User: The target is an ABM domain-containing protein from a Chloroflexota bacterium.

Target sequence: MSQLNTIVIHVRAEQAEEFERRWAEEELPRWKQFHTEGKFISARFYRSEFGTDERPEVAKYVIAVEVPDMAAHAAHDADPGFQEWDREADRYQPEAPLVYGGDILHSVG

Starting minibinder: HIETPAEKKRRKINLTGMISFVENLIRKQKRFLEANIGKNPAAVAKLRADIAQSKATLARLKKALAQ

Predicted structure:
């Protein structure tokens, strides 16, 4: 039974395009490698375009990663390249992220 | 209703990984706290509360792992 971990990242709106570009350069190759290794079953990164807590000065980005178990997610978070990018990415963020994770109870598709 | 050895192994693997995840989350929350000290008292108060909640979660996970 796999787990789905969701992270909502808050980014200053005026830096949103730069954040998107930097994220693709710094993190996307790692996601591809973790997928190839079977540690990320699926992973999605998108910008929220509507929601109930919208603020014009903050862009929200959502990460949704399905992993076979939490050891796989922990291996990603322990990667030194991820840790370096994660600390650097703080500069774009006025607030700490929201985090949700758990076992997938039902799945269609 | 009895947990199998395979189920127990998976539960222990997940608890260990969740503990690591929450430890990283607390480290990140502390970085945001330090960035807001002296600048945004409301953000500091919220981050202190969030860290306390994360530490409580960590304690529950460690207790569950000991079973």

All structures and binding changes here are computed predictions, not laboratory measurements.

Assume the binder takes the replacements K28H and R31T. Is binding predicted to drop?

Advisor: Yes, it is predicted to drop sharply, so the starting design remains the reference, the best so far. Binder K28 and R31, on the first helix, both form salt bridges with target D86 and D90. H28 offers only hydrogen bonds to that pair, and T31 hardly reaches D90. This acidic patch probably needs long, positively charged partners.

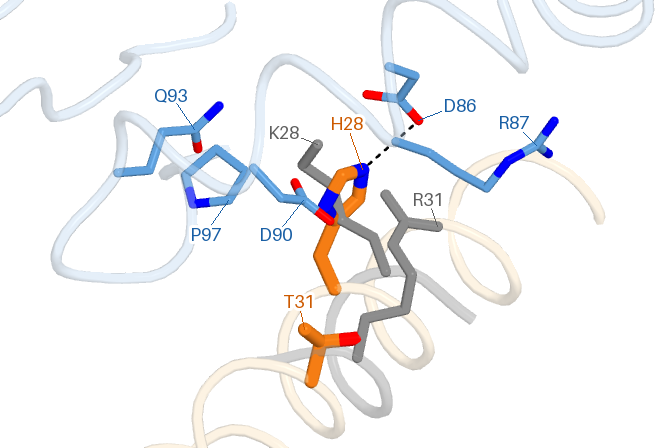
K28H and R31T near target D86 and D90, with old side chains gray, new ones orange and target residues blue. In every panel, a dashed line is a polar contact in that particular model; a bond that most other predictions lack is treated as absent in the text.

User: Would you expect R10M with M18R to loosen the binder's hold?

Advisor: No, the predicted hold tightens, and this mutant becomes the reference. Binder M10 gives up R10's hydrogen bonds to the target backbone at M1 and P68, and binder I13 leaves target D69. However, R18 still rests against target M70 while adding a hydrogen bond to Q3 and a salt bridge with D103. Those additions plausibly outweigh the losses, though neither replacement is tested alone.

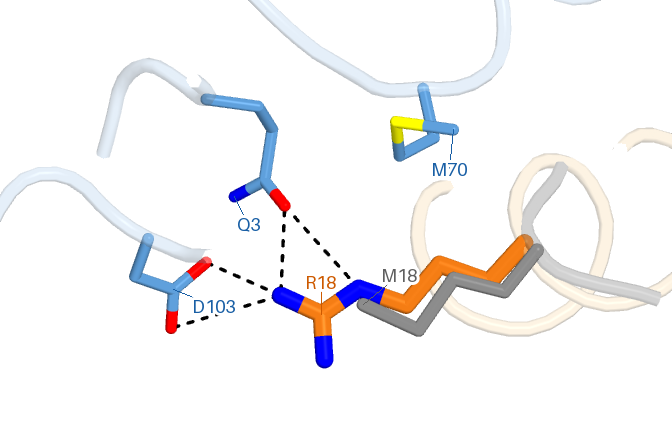
M18R beside target Q3, M70 and D103.

User: After F21Y, how well is the binder predicted to bind?

Advisor: Probably less well than the reference. Either ring lies against target M70, H73 and V99, so the contacts don't explain the decline. The added hydroxyl may be costly to bury there.

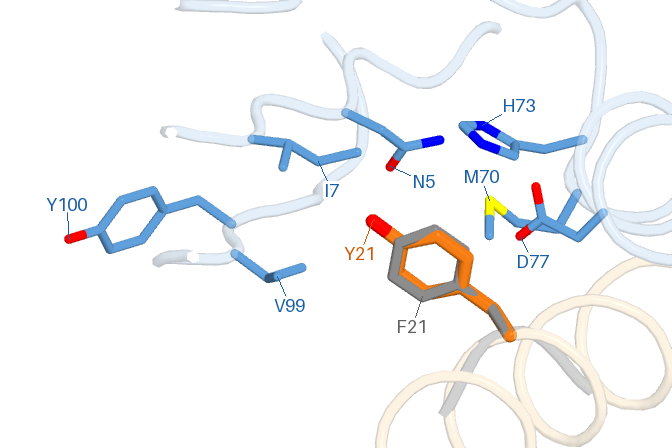
F21Y among target M70, H73 and V99.

User: Would N24Y with R31H hurt the modelled grip?

Advisor: Yes, it is predicted to weaken greatly. Binder N24 only grazes target D77, whereas Y24 contacts D86 and hydrogen-bonds to it. Binder H31 touches target D90 but loses both salt bridges and the contact with R87. The new hydrogen bond apparently cannot make up for the lost charge pairing.

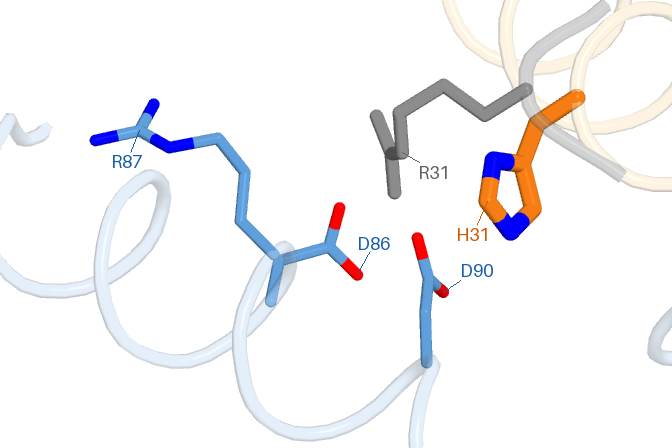
R31H facing target D86, R87 and D90.

User: Is the interaction likely to be reinforced by I13F with F32M?

Advisor: No, it is predicted to be badly undermined. Binder F13 settles against target D69 and A71, where I13 only brushes A71. M32 keeps F32's contacts with target Q93, E95 and A96 but loses D90. Binder K28 gains a hydrogen bond to target Q93, while binder R18 loses its bond to target Q3. These mixed changes don't single out either replacement.

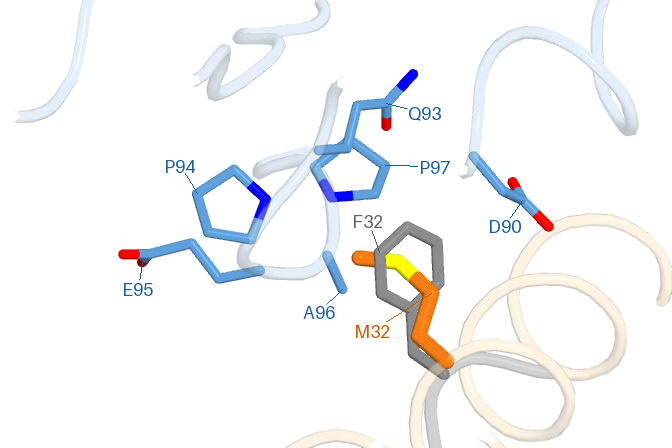
F32M near target D90, Q93, E95 and A96.

User: Assume R31H is introduced alone. Is binding predicted to drop?

Advisor: Yes, it is predicted to drop. Histidine still touches target D90, but it is shorter than arginine and mostly neutral, and both salt bridges disappear. That loss is the likely cause, and a new contact between binder F32 and target P97 does not offset it.

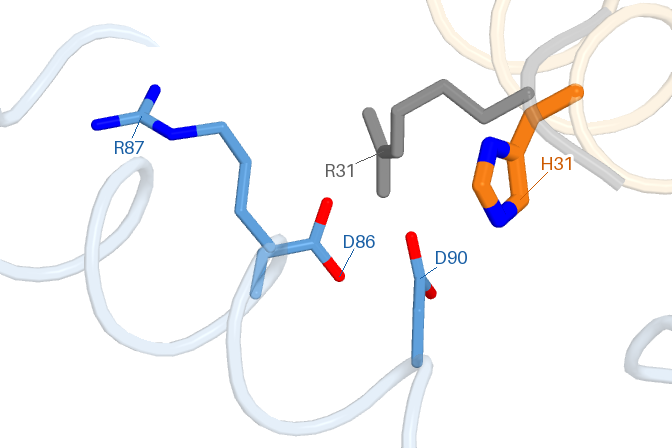
R31H beside target D86, R87 and D90.

User: Would you expect N14L with R31P to loosen the hold?

Advisor: Yes, the predicted hold loosens severely. The mutant has no reliable placement on the target, so its contacts are unknown. It removes the binder amide that hydrogen-bonds to target M70's backbone and the arginine that pairs with target D86 and D90. Proline may also distort the binder's helix.

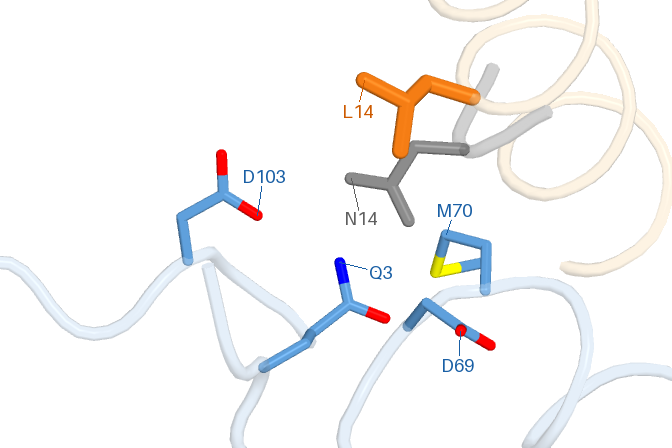
N14L near target Q3, D69 and M70.

User: After N14A, how well is the binder expected to bind?

Advisor: Probably far less well than the reference. Alanine's side chain cannot hydrogen-bond to the backbone of target M70 and scarcely reaches that residue. Although binder F32 picks up target P97, this single replacement suggests that N14's bond is an important anchor.

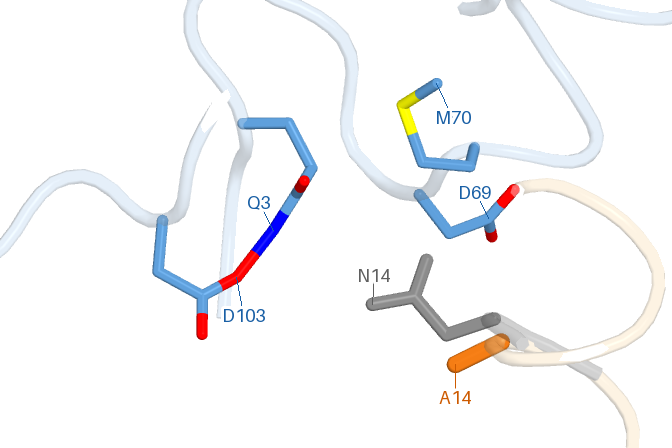
N14A beside target D69 and M70.

User: Would I13M with F21Q hurt the predicted grip?

Advisor: Yes, modelled binding weakens greatly. Binder M13 finds no lasting contact. Q21 hydrogen-bonds to target Q3 and H73 but loses V99. Binder N14 also loses its bond to target M70, and binder R18 lets go of target Q3 and M70. A polar residue at 21 may unsettle its neighbors, though its effect isn't isolated.

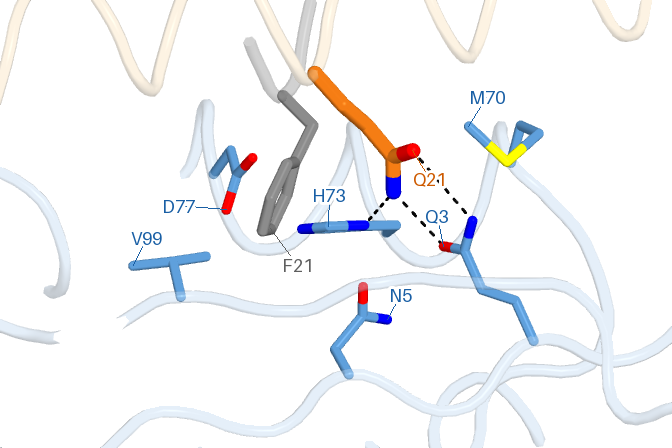
F21Q among target Q3, M70, H73 and V99.

User: Is F21P likely to reinforce the interaction?

Advisor: No, the predicted interaction is much weaker. Binder P21 keeps target H73 but loses M70 and V99, and the hydrogen bonds from binder N14 and R18 to target M70 and Q3 vanish. Proline fills less space and lacks a backbone NH, so it probably harms both packing and helix shape.

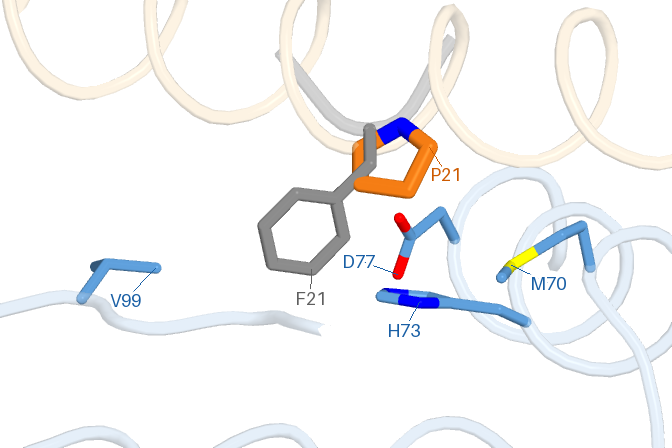
F21P near target M70, H73 and V99.

User: Assume F21M and L25M are introduced together. Is binding predicted to drop?

Advisor: No, it is predicted to rise, making this mutant the reference. Binder M21 keeps target M70 and H73 and trades V99 for N5, while binder M25 retains target V99 and adds P97. Binder M10 and I13 now meet target D69, and binder N14 meets target Q3, though binder R31 leaves target R87. Flexible, nonpolar methionines may fit this surface more closely, but the credit belongs to the pair.

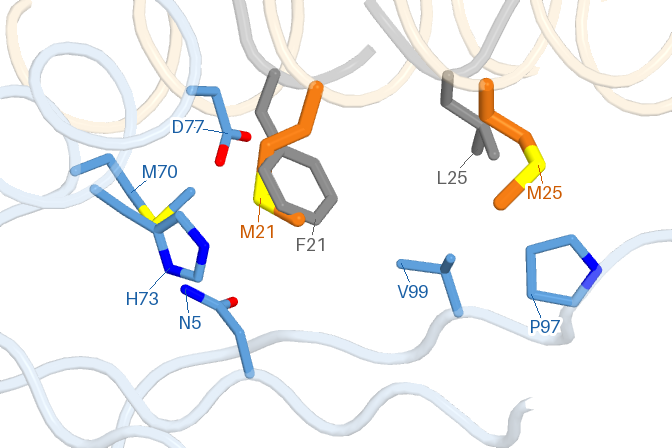
F21M and L25M against target N5, M70, H73, P97 and V99.

User: Would you expect M21S with K28L to loosen the hold?

Advisor: Yes, it is predicted to loosen drastically, and no trustworthy bound arrangement emerges. Serine is probably too small to replace methionine against target N5, M70 and H73, and leucine cannot make lysine's salt bridges with target D86 and D90.

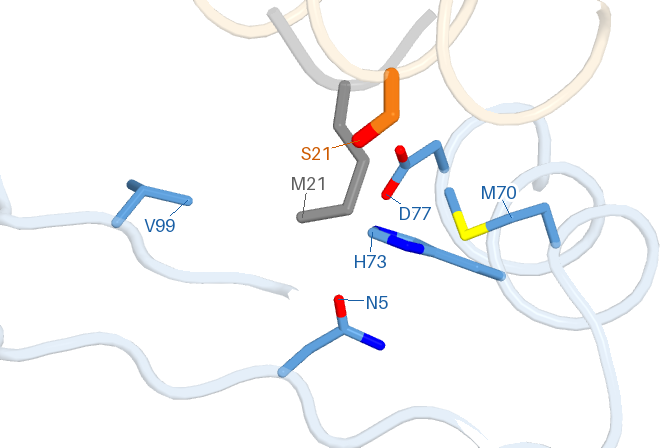
M21S near target N5, M70 and H73.

User: After R31G and F32N, how does predicted binding compare?

Advisor: It is probably far weaker than the reference's. The modelled complex is too uncertain to read contacts from. Glycine removes the charge facing target D86 and D90 and may loosen the helix, while asparagine lacks the nonpolar surface that binder F32 lays against target D90, Q93, E95 and A96.

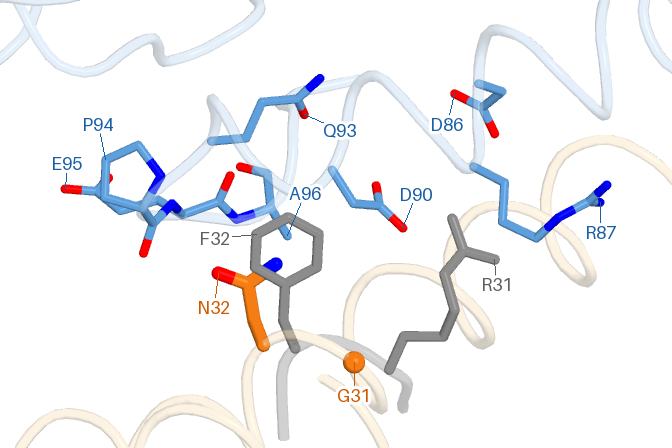
R31G and F32N near target D86, D90, Q93 and A96.

User: Would R18V with K28N hurt the modelled grip?

Advisor: Yes, predicted binding falls steeply, and the binder's position becomes uncertain. In the reference, binder R18 pairs with target D103, and binder K28 with target D86 and D90. Shorter, neutral side chains presumably forfeit charge pairing at both sites.

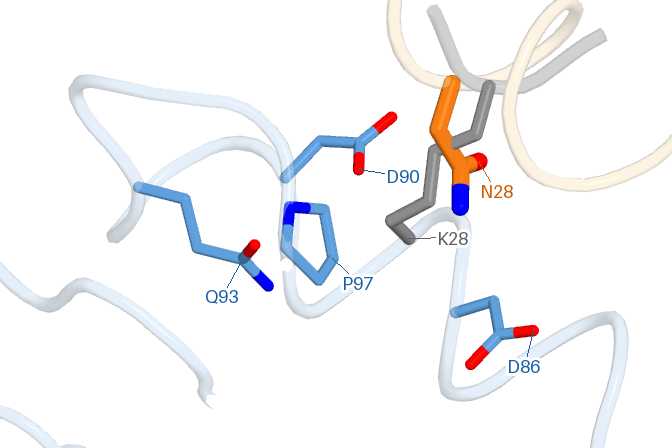
K28N facing target D86, D90 and P97.

User: Is the interaction likely to be reinforced by N14L alone?

Advisor: No, it is predicted to be strongly undermined. Binder L14 only skims target Q3 and D69, with no bond to M70's backbone. Binder M10 loses target D69 and binder R18 loses target Q3 and M70, although binder N24 and F32 gain target D77 and P97, respectively. Leucine is close to asparagine in size, so the amide seems to be what matters.

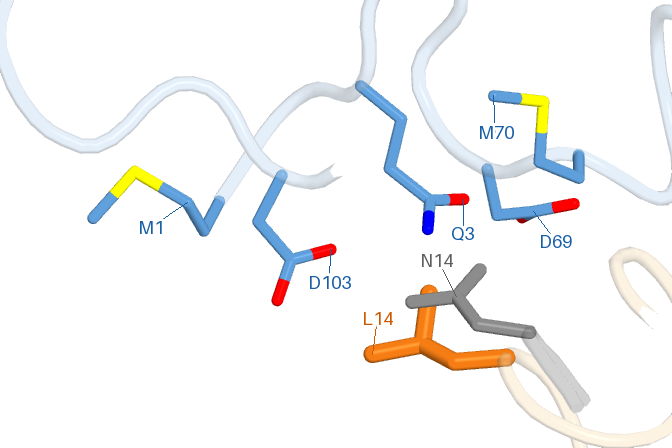
N14L beside target Q3, D69 and M70.

User: Assume N14T and F32W are introduced. Is binding predicted to drop?

Advisor: Yes, a large drop is predicted, with no dependable bound structure. Threonine may be too short to reach target M70's backbone, and tryptophan may crowd the target loop from Q93 to A96. Their effects can't be separated here.

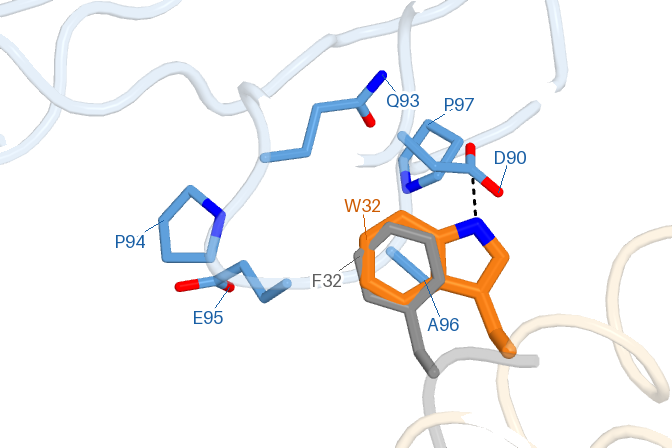
F32W near target Q93, E95 and A96.

User: Would you expect R31N to loosen the hold?

Advisor: Yes, the computed hold is far looser. The salt bridges with target D86 and D90 are gone, and binder N31 makes no persistent contact. Polarity without arginine's reach and charge appears insufficient.

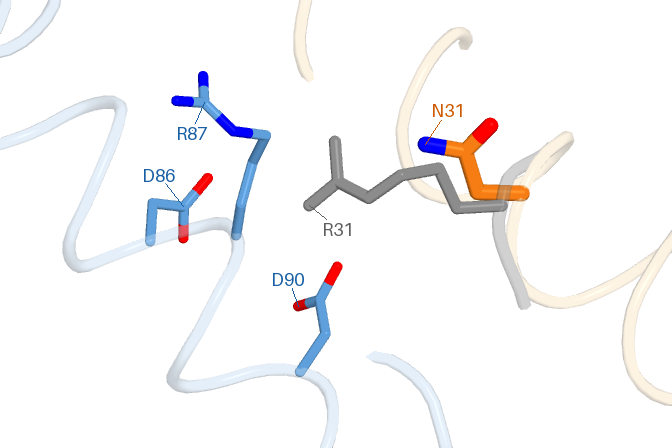
R31N facing target D86, R87 and D90.

User: After F32L, how well is the binder predicted to bind?

Advisor: Probably better than before, so this mutant becomes the reference. Binder L32 keeps target D90 and A96 while releasing Q93 and E95. Binder K28 gains a hydrogen bond to target Q93 and binder R31 regains target R87, though binder M21 and M25 lose target N5 and V99, respectively. Leucine may give its neighbors room while preserving the contact with target D90 that the earlier M32 lacks.

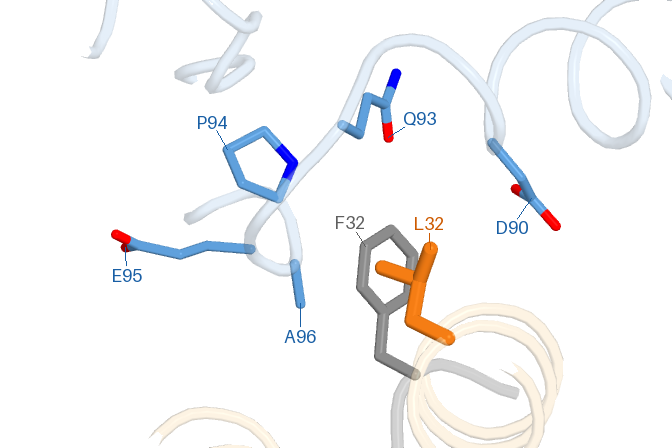
F32L beside target D90, Q93 and A96.

User: Which design ranks best overall, and what does this target want from a binder?

Advisor: The best carries R10M, M18R, F21M, L25M and F32L: HIETPAEKKMRKINLTGRISMVENMIRKQKRLLEANIGKNPAAVAKLRADIAQSKATLARLKKALAQ

It is predicted to bind far better than the starting design, with a confidently modelled interface.

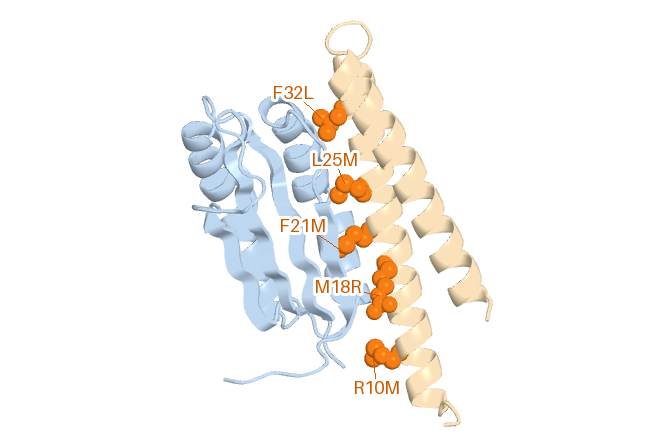
The whole complex, with the target pale blue, the binder pale orange and side chains that differ from the start as orange spheres.

The predictions favor an interface carried by the binder's first helix, with polar anchors on both sides of a nonpolar middle. On one side, binder N14 offers an amide to target M70's backbone, and binder R18 reaches target Q3 and D103. On the other, binder K28 and R31 supply long, positive side chains to target D86 and D90.

Between them, the favored binder pairs methionines at 21 and 25 against target M70, H73 and P97. Leucine at binder 32 suits target D90 and A96. Binder M10 and I13 add contacts around target D69, though their individual worth is untested.

The predictions argue against removing the amide at binder 14, shortening or neutralizing 28 and 31, placing tyrosine or smaller polar residues at 21, and putting proline in this helix.